Side-chain swaps in a minibinder against Pseudobutyrivibrio thiamine diphosphokinase

The starting design is a 68-residue, three-helix minibinder that sits against thiamine diphosphokinase from Pseudobutyrivibrio, mainly through its first helix. All structures here are computed rather than measured, so every effect on binding is a prediction.

Target sequence: MIVVIIAGGNIDEKFIGGFIEDLDESSLFLIACDKGYEACERMGIKPDVLIGDFDSASGDVSGSAEKAGVQVIRLNPVKDDTDTEAALDLAIKKTTEEDEIFLLGVTGTRIDHVLGNISLVGKGLLADREVTMLDSHNSIQMIKPGETYIVEKDYQFGKYISVFPYMGPVKGLNMTGFKYPVKDGEIHGFSTLTVSNELAEDEGVITIEEGTLIVIESLD

Starting binder: RKTRYALAIHLIQRFILREYRKRGAGLSPEEKDEVLERLVRRSYRWYGRAFDDVPLEELLAFFRRVVR

Folding the sequences together gives this model.
């Protein structure tokens, strides 16, 4: 199955709506978080689950969702993690390593939320799930040793390919087919050296031998 | 502008390659190709409308090249 999580951040509705419309409905499980449900309504998309704390002061989408037959999960803001993390935990519970998870509406405006959501990509990686943060300008994934990341010229998400170590140094970094190639590199995260690389050939290949690597394809 | 299937290929490449290598470990070349075909057929179904104008055989030929 494909699990799609739509959180309450910024959403390009044409891009996200188009992505979801391309998915087979019987293979899709859609989770909305708080304000993300409003985006679903505007796009004409019915989520399977709505997750949030739904404080009574700010317009309660849960009542509208229940009338539409959407399952509602209410969080305790004191005891529970964020709605996006709760949605990811549900996605991990409903899936196997053979399934795919997407985090949408998670890339703005607040940078602290973006950093937190990158941590959730890592939580998925530790649970043997492929998690992708996606918006109209960014595709964000993580890889570990034994995995290969391929960028094909005709299918690259964006012109720029950036890599960052996550939670520790990366060793044995190889980037072949890029404008700035790397052979058996080591990166520690206090540098912009690996930001905004580009393909130089028809195919770029990224591998690591140790650590966890964030890979971002982006466009202006 | 990106086409719909170009985005779908971007999103499925890492997944297919990862699972192909994991499930294909220790298998014959013919058995590895069967693993690849099953993975590609599943992604072709899951991303259904992205591939409306692309024959499955064309997508499979692409991934056979990628895994070489």
């Amino acid at each position: 199955m494909i699990v799609v999580i739509i959180a309450g951040g910024n959403i390009d509705e044409k891009f996200i709506g188009g992505f979801i419309e391309d998915l087979d409905e019987s293979s899709l499980f859609l989770i909305a978080c708080d304000k993300g449900y409003e985006a679903c309504e505007r796009m004409g998309i019915k989520p399977d689950v709505l997750i949030g704390d739904f404080d009574s002061a700010s317009g309660d989408v849960s009542g509208s969702a229940e009338k539409a037959g959407v399952q509602v999960i209410r969080l305790n803001p004191v005891k529970d993690d964020t709605d996006t993390e709760a949605a990811l935990d549900l996605a991990i519970k409903k899936t196997t390593e053979e399934d795919e998870i997407f985090l949408l509406g998670v890339t703005g405006t607040r940078i602290d939320h973006v950093l937190g959501n990158i941590s959730l990509v890592g939580k998925g990686l530790l649970a043997d799930r492929e998690v992708t943060m996606l918006d109209s300008h960014n595709s964000i994934q993580m890889i570990k040793p034994g995995e290969t990341y391929i960028v094909e010229k005709d299918y690259q998400f964006g012109k720029y390919i950036s890599v960052f170590p996550y939670m520790g140094p990366v060793k044995g970094l190889n980037m072949t087919g890029f404008k700035y190639p790397v052979k058996d590199g080591e990166i520690h995260g206090f540098s912009t050296l690996t930001v905004s690389n580009e393909l130089a050939e028809d195919e770029g290949v990224i591998t690591i031998e140790e650590g966890t690597l964030i890979v971002i394809e982006s466009l202006d | 502008r990106k086409t719909r299937y170009a985005l779908a290929i971007h999103l499925i490449q890492r997944f297919i390659l990862r699972e192909y290598r994991k499930r294909g470990a220790g298998l014959s070349p013919e058995e590895k190709d069967e693993v690849l075909e099953r993975l590609v057929r599943r992604s072709y179904r899951w991303y259904g409308r992205a591939f409306d104008d692309v024959p499955l055989e064309e997508l499979l030929a692409f991934f056979r090249r990628v895994v070489r």

On helix 1, binder L7 and L11 meet a hydrophobic surface formed by target F15, F19, F102, L134 and F157, while binder H10 hydrogen-bonds to target S139 and E217. The later turns face the target's acidic E97–E100 stretch and E130. From helix 2, binder W46 and Y47 rest against the region around target I2. Each variant is compared with its parent, the best design at that point, and swaps always name binder residues.

1. R18G+R49N. R18 hydrogen-bonds to the backbone of target E97 and lies against E147, while R49, in a loop, pairs backbones with target D22. The variant is predicted to diminish binding and is dropped. N49 keeps that pairing and adds hydrogen bonds to the backbone of target E21 and L23, but G18 has no lasting contact. Trading a positive charge near acidic residues for a helix-weakening glycine is the likelier cost, though the swaps are not separated.

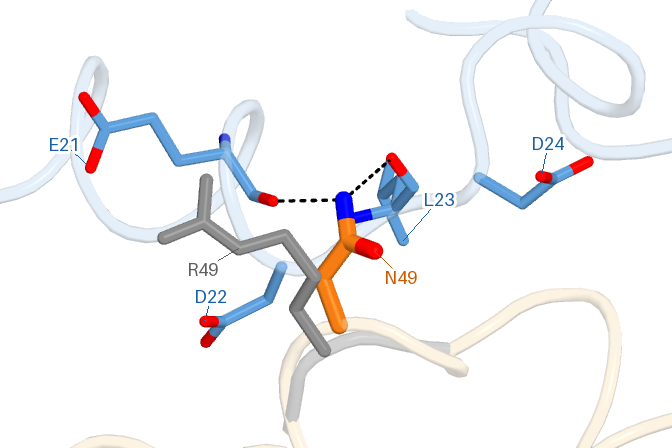
R49N is shown with target E21, D22, L23 and D24, with the old side chain gray, the new one orange and target residues blue. The close-ups each come from a single predicted structure, whose polar contacts are dashed; a bond that most other predictions lack is treated as absent in the text.

2. R4N. Near the start of helix 1, R4 forms a salt bridge with target D22. The swap is expected to enhance affinity, and this variant becomes the parent. N4 hydrogen-bonds to the same aspartate, which binder A50 no longer touches. A short hydrogen-bond donor may fit this spot more easily than a long, flexible arginine.

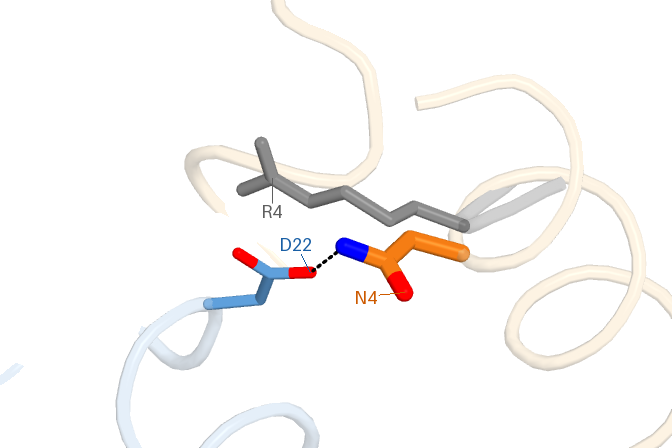
R4N is shown beside target D22.

3. Q13K+R42L+R45N. Q13 grazes target I150 and E152. On helix 2, R42 holds target E98 by a salt bridge and a hydrogen bond to its backbone, and R45 only brushes target D24 and S27 in this parent. The modelled interface deteriorates sharply, so the parent stays. K13 gains a hydrogen bond to the backbone of target I150, but L42 loses hold of the target and N45 remains marginal. Losing the charge pairing with target E98 is a plausible cause, although any of the swaps could contribute.

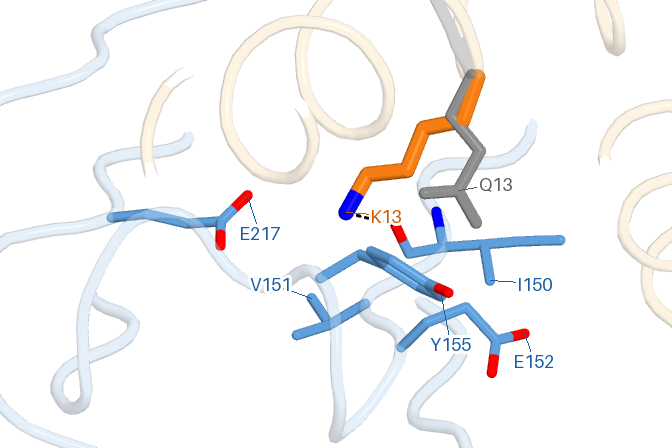
Q13K is shown with target I150, V151, E152, Y155 and E217.

4. Y5W+I9V+R14E. Y5 and I9 lean on target Y155, while R14 forms salt bridges with target E130 and E147 and contacts the neighbouring strands. Together the swaps are expected to hurt, and none is kept. W5 and V9 still reach target Y155. E14 touches target Q141 and Y149 and hydrogen-bonds to the I150 backbone, but the salt bridges are gone. Repulsion from the target's glutamates may explain the result, though the other swaps cannot be excluded.

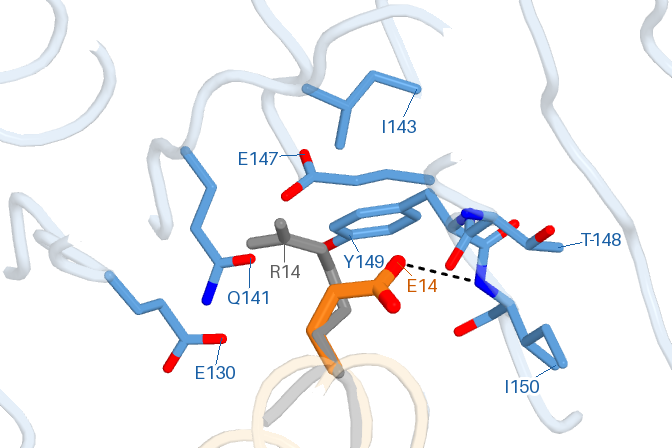
R14E is shown among target E130, Q141, E147, Y149 and I150.

5. E19L+R23Q. E19 lies at the edge of contact with target E97, and R23 forms a salt bridge with target E98. The pair is predicted to boost binding and joins R4N in the parent. L19 skims both glutamates, Q23 hydrogen-bonds to target E98, and binder R18 gains a salt bridge with target E130. Removing a negative charge beside an acidic loop probably helps, but neither swap is tested alone.

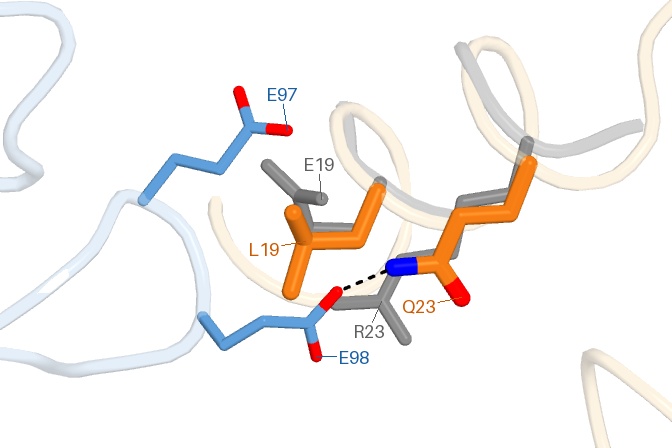
E19L and R23Q are shown facing target E97 and E98.

6. Y5F. The Y5 ring rests on target Y155. Removing its hydroxyl is predicted to be harmless but brings no gain, so the parent keeps tyrosine. F5 makes the same contact, which suggests that the hydroxyl contributes little.

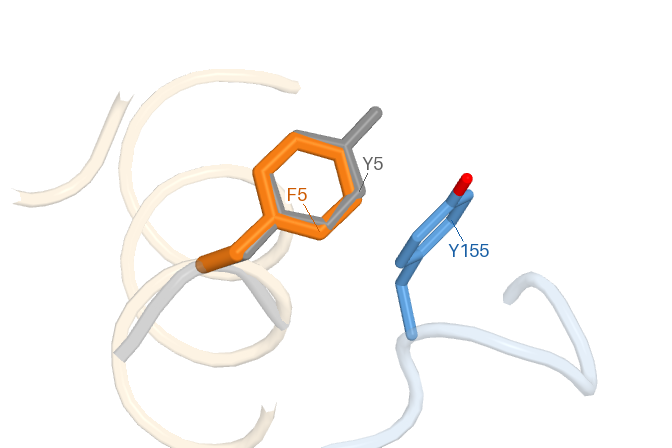
Y5F is shown next to target Y155.

7. Q23N. Q23 donates a hydrogen bond to target E98. Predicted binding is essentially unchanged with the shorter amide, and Q23 stays. N23 bonds to the same glutamate, so either length appears sufficient to reach the loop.

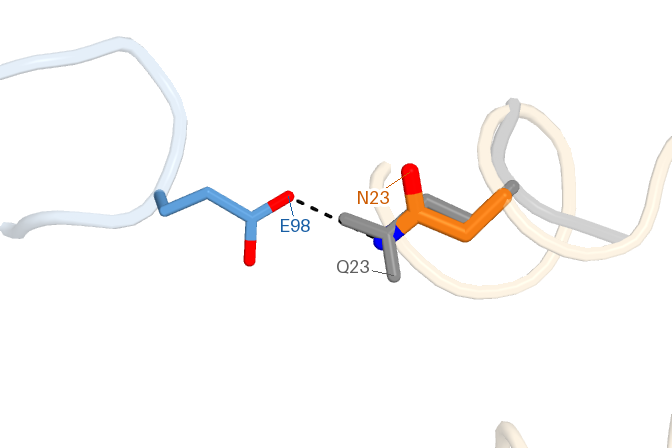
Q23N is shown with target E98.

8. H10N+R14P+R38F. H10 hydrogen-bonds to target S139 and E217 and lies against F157, R14 bridges target E130 and E147, and R38 scarcely reaches target E98. This combination is expected to reduce affinity and is set aside. N10 gives up the histidine's partners for the backbone of target Y155, P14 touches only target Y149, and F38 makes no stable contact. Both helix 1 positions lose interactions, but this variant alone cannot show which loss matters.

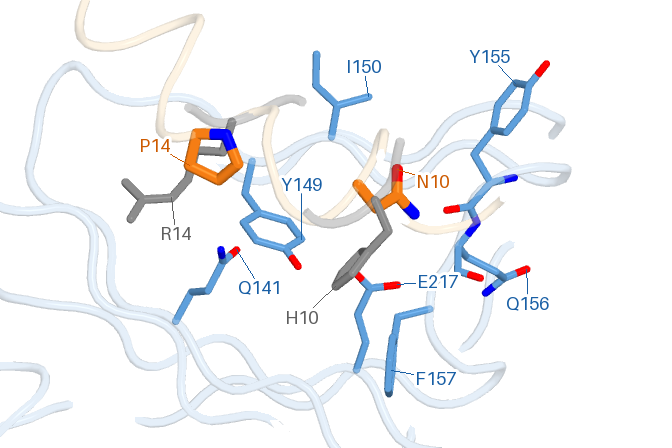
H10N and R14P are shown with target Q141, Y149, Y155, F157 and E217.

9. R38V. R38, on helix 2, has only a glancing contact with target E98. The modelled interface neither improves nor deteriorates, and the parent stands. V38 does not engage the target, as suits a position that seems peripheral.

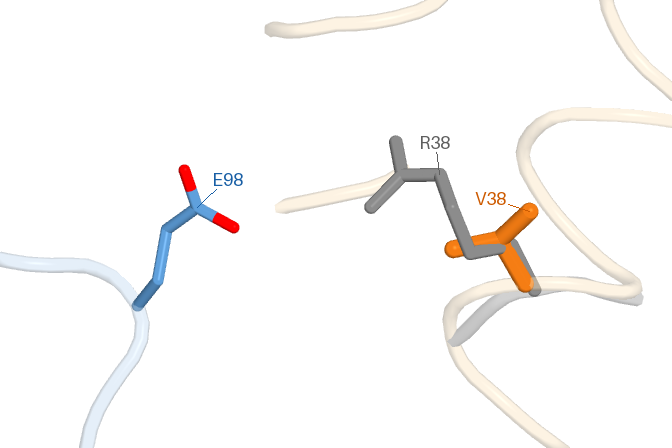
R38V is shown with target E98.

10. R14P. Besides its salt bridges, R14 hydrogen-bonds to target Q141 and the M142 backbone and lies across I143 and Y149. Proline alone is predicted to be harmless, though it is not adopted. P14 merely touches target Q141, while binder Q13 gains a hydrogen bond to the backbone of target I150. The contacts do not explain why so much can be lost at no apparent cost. The result shifts suspicion in variant 8 toward H10N or the combination of swaps.

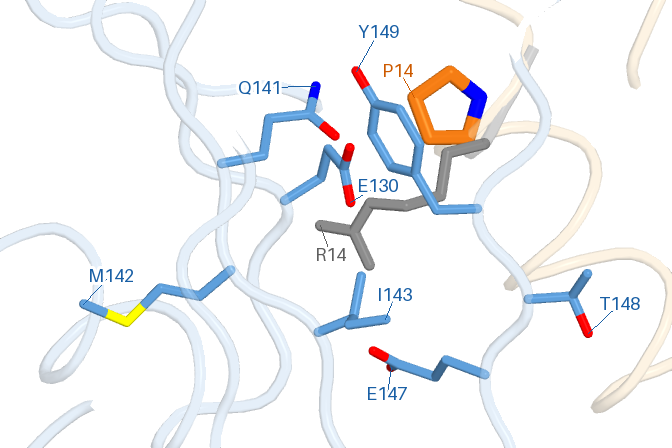
R14P is shown among target E130, Q141, M142, I143, E147 and Y149.

11. H10V+F15H. H10 bonds to target S139 and E217, and binder F15 lies over target E98, D99, E100 and E130. The variant is expected neither to help nor to hurt, and the parent is retained. V10 nestles against target Y155, Q156 and F157, while H15 keeps most of the ring's contacts and hydrogen-bonds to target E130 and the E98 backbone. The hydrogen bonds at position 10 may be replaceable by nonpolar contact, or one swap may offset the other.

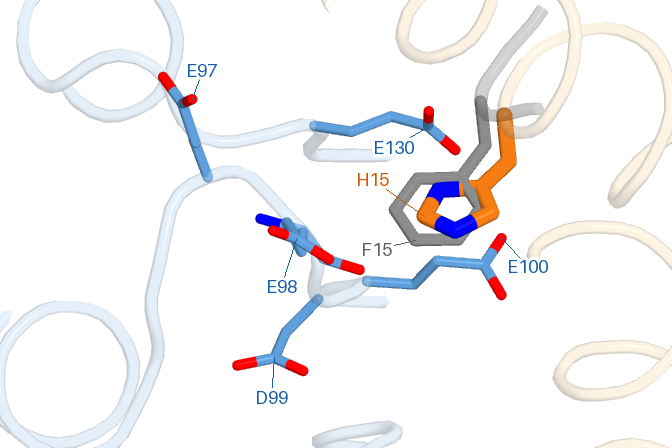
F15H is shown with target E97, E98, D99, E100 and E130.

12. Y5W+R14I. Y5 contacts target Y155, and R14 spans its polar network around target E130, Q141 and E147. Expected affinity stays about level, so neither swap is carried forward. W5 remains on target Y155, I14 touches target I143, and binder R18 picks up a salt bridge with target E147. Since tryptophan at 5 and an uncharged residue at 14 are tolerated, the loss in variant 4 more likely reflects the negative charge of E14, the I9V swap, or both.

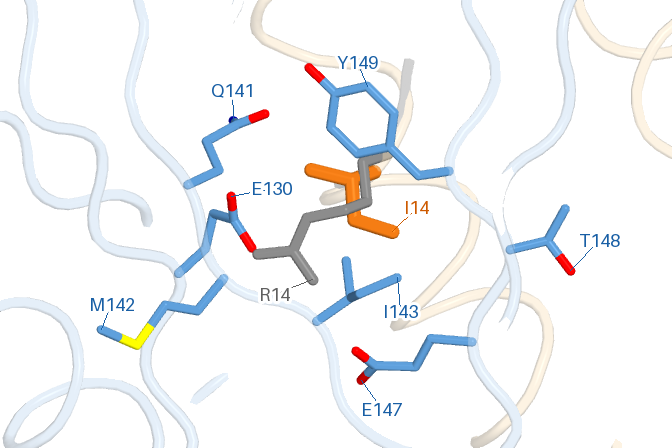
R14I is shown among target E130, Q141, I143, E147 and Y149.

13. L11D. L11 sits against target F19, F102 and L134. The swap is predicted to be harmful, and leucine stays. D11 retains only target F102, and binder H10 no longer presses against target S139. Aspartate probably covers too little of this hydrophobic patch and places a charge where it is poorly solvated.

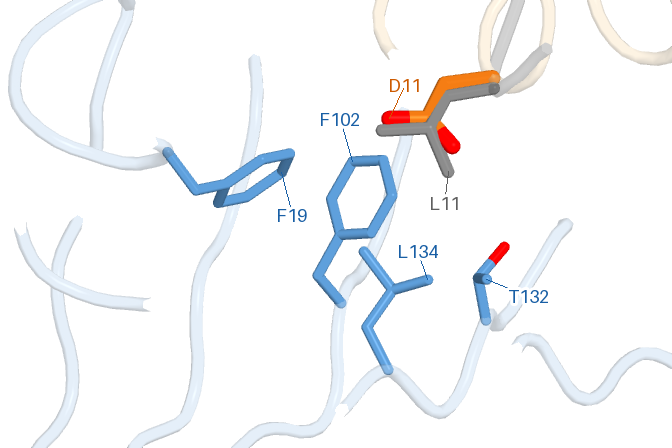
L11D is shown with target F19, F102, T132 and L134.

14. R38K. R38 lies just within reach of target E98. Lysine leaves predicted binding much as it was, and the parent is unchanged. K38 has no persistent contact. With valine giving the same result, charge seems to matter little here.

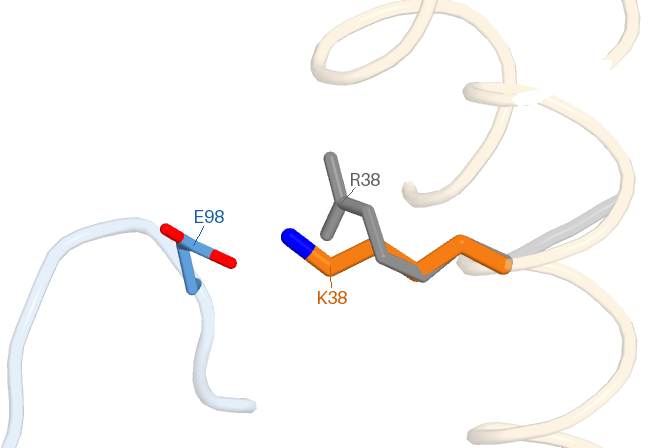
R38K is shown with target E98.

15. L7V+F15R+L17P. L7 touches target F15 and F157, binder F15 covers target E98–E100 and E130, and L17 rests on target T148 and I150. The swaps are expected to reduce affinity greatly and are discarded. V7 trades target F157 for F19, R15 forms a salt bridge with target E100, and P17 loses contact. Binder L11 also slips off target L134. Proline may distort helix 1 while the other swaps thin its nonpolar contacts, but proline is tolerated at position 14, so it cannot be assumed to be the sole cause.

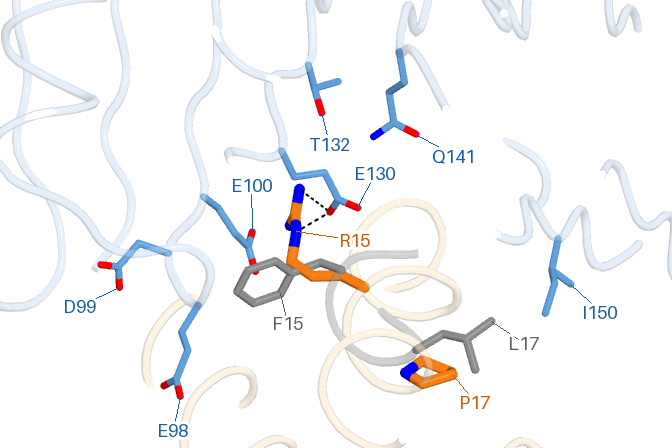
F15R and L17P are shown with target E98, D99, E100, E130 and I150.

16. R1P+Y5A+Q13T. R1 has no consistent target partner, Y5 lies on target Y155, and Q13 touches target E152 in this parent. The modelled interface improves, and all three swaps are kept. P1 settles against target F157, A5 no longer reaches the target, and T13 only grazes target I150. Proline against an aromatic ring may extend the hydrophobic contact, and alanine may steady the helix, but the individual contributions are unresolved.

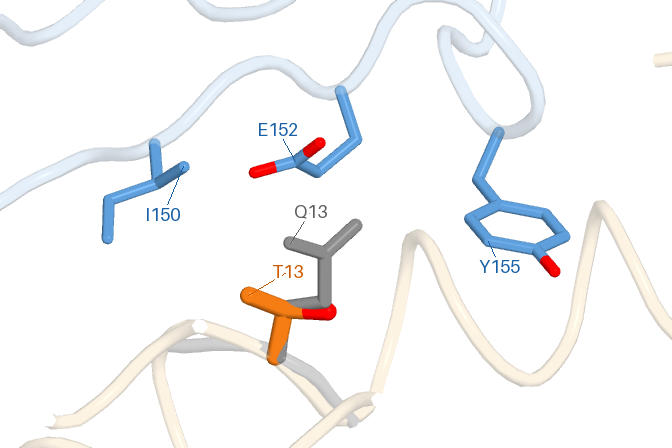
Q13T is shown with target I150, E152 and Y155.

The best design overall is variant 16, which carries R1P+R4N+Y5A+Q13T+E19L+R23Q and is predicted to bind far better than the starting design.

Final binder: PKTNAALAIHLITRFILRLYRKQGAGLSPEEKDEVLERLVRRSYRWYGRAFDDVPLEELLAFFRRVVR

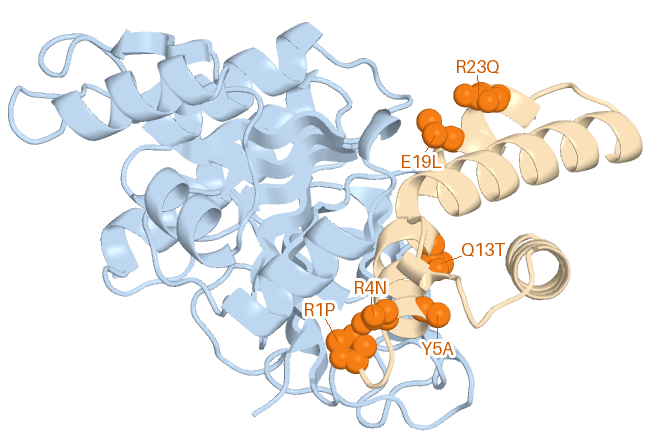
The final complex is shown with the target pale blue, the binder pale orange and the side chains that differ from the start as orange spheres.

Against this target, the predictions favor a helix that lays nonpolar side chains on the hydrophobic surface and presents neutral or positive ones to the surrounding acidic loops. Binder L11 has the clearest support. L7, L17 and a ring at position 15 also appear to carry the interface, as do R18 and R42 beside the target's glutamates, though that evidence comes from combined swaps. Binder W46 and Y47 supply aromatic contacts from helix 2 but are never varied.

At the edges, the models prefer asparagine to arginine at binder position 4, opposite target D22. They also favor L19 with Q23 beside target E97 and E98, and P1, A5 and T13 as a group. Positions 5, 14 and 38 accept varied side chains, despite the extensive contacts of R14, and position 10 accepts valine when paired with H15. The predictions argue most directly against aspartate at 11. More tentatively, they disfavor acidic residues at 14 or 19, asparagine at 10, proline at 17, glycine at 18 and the loss of arginine at 42.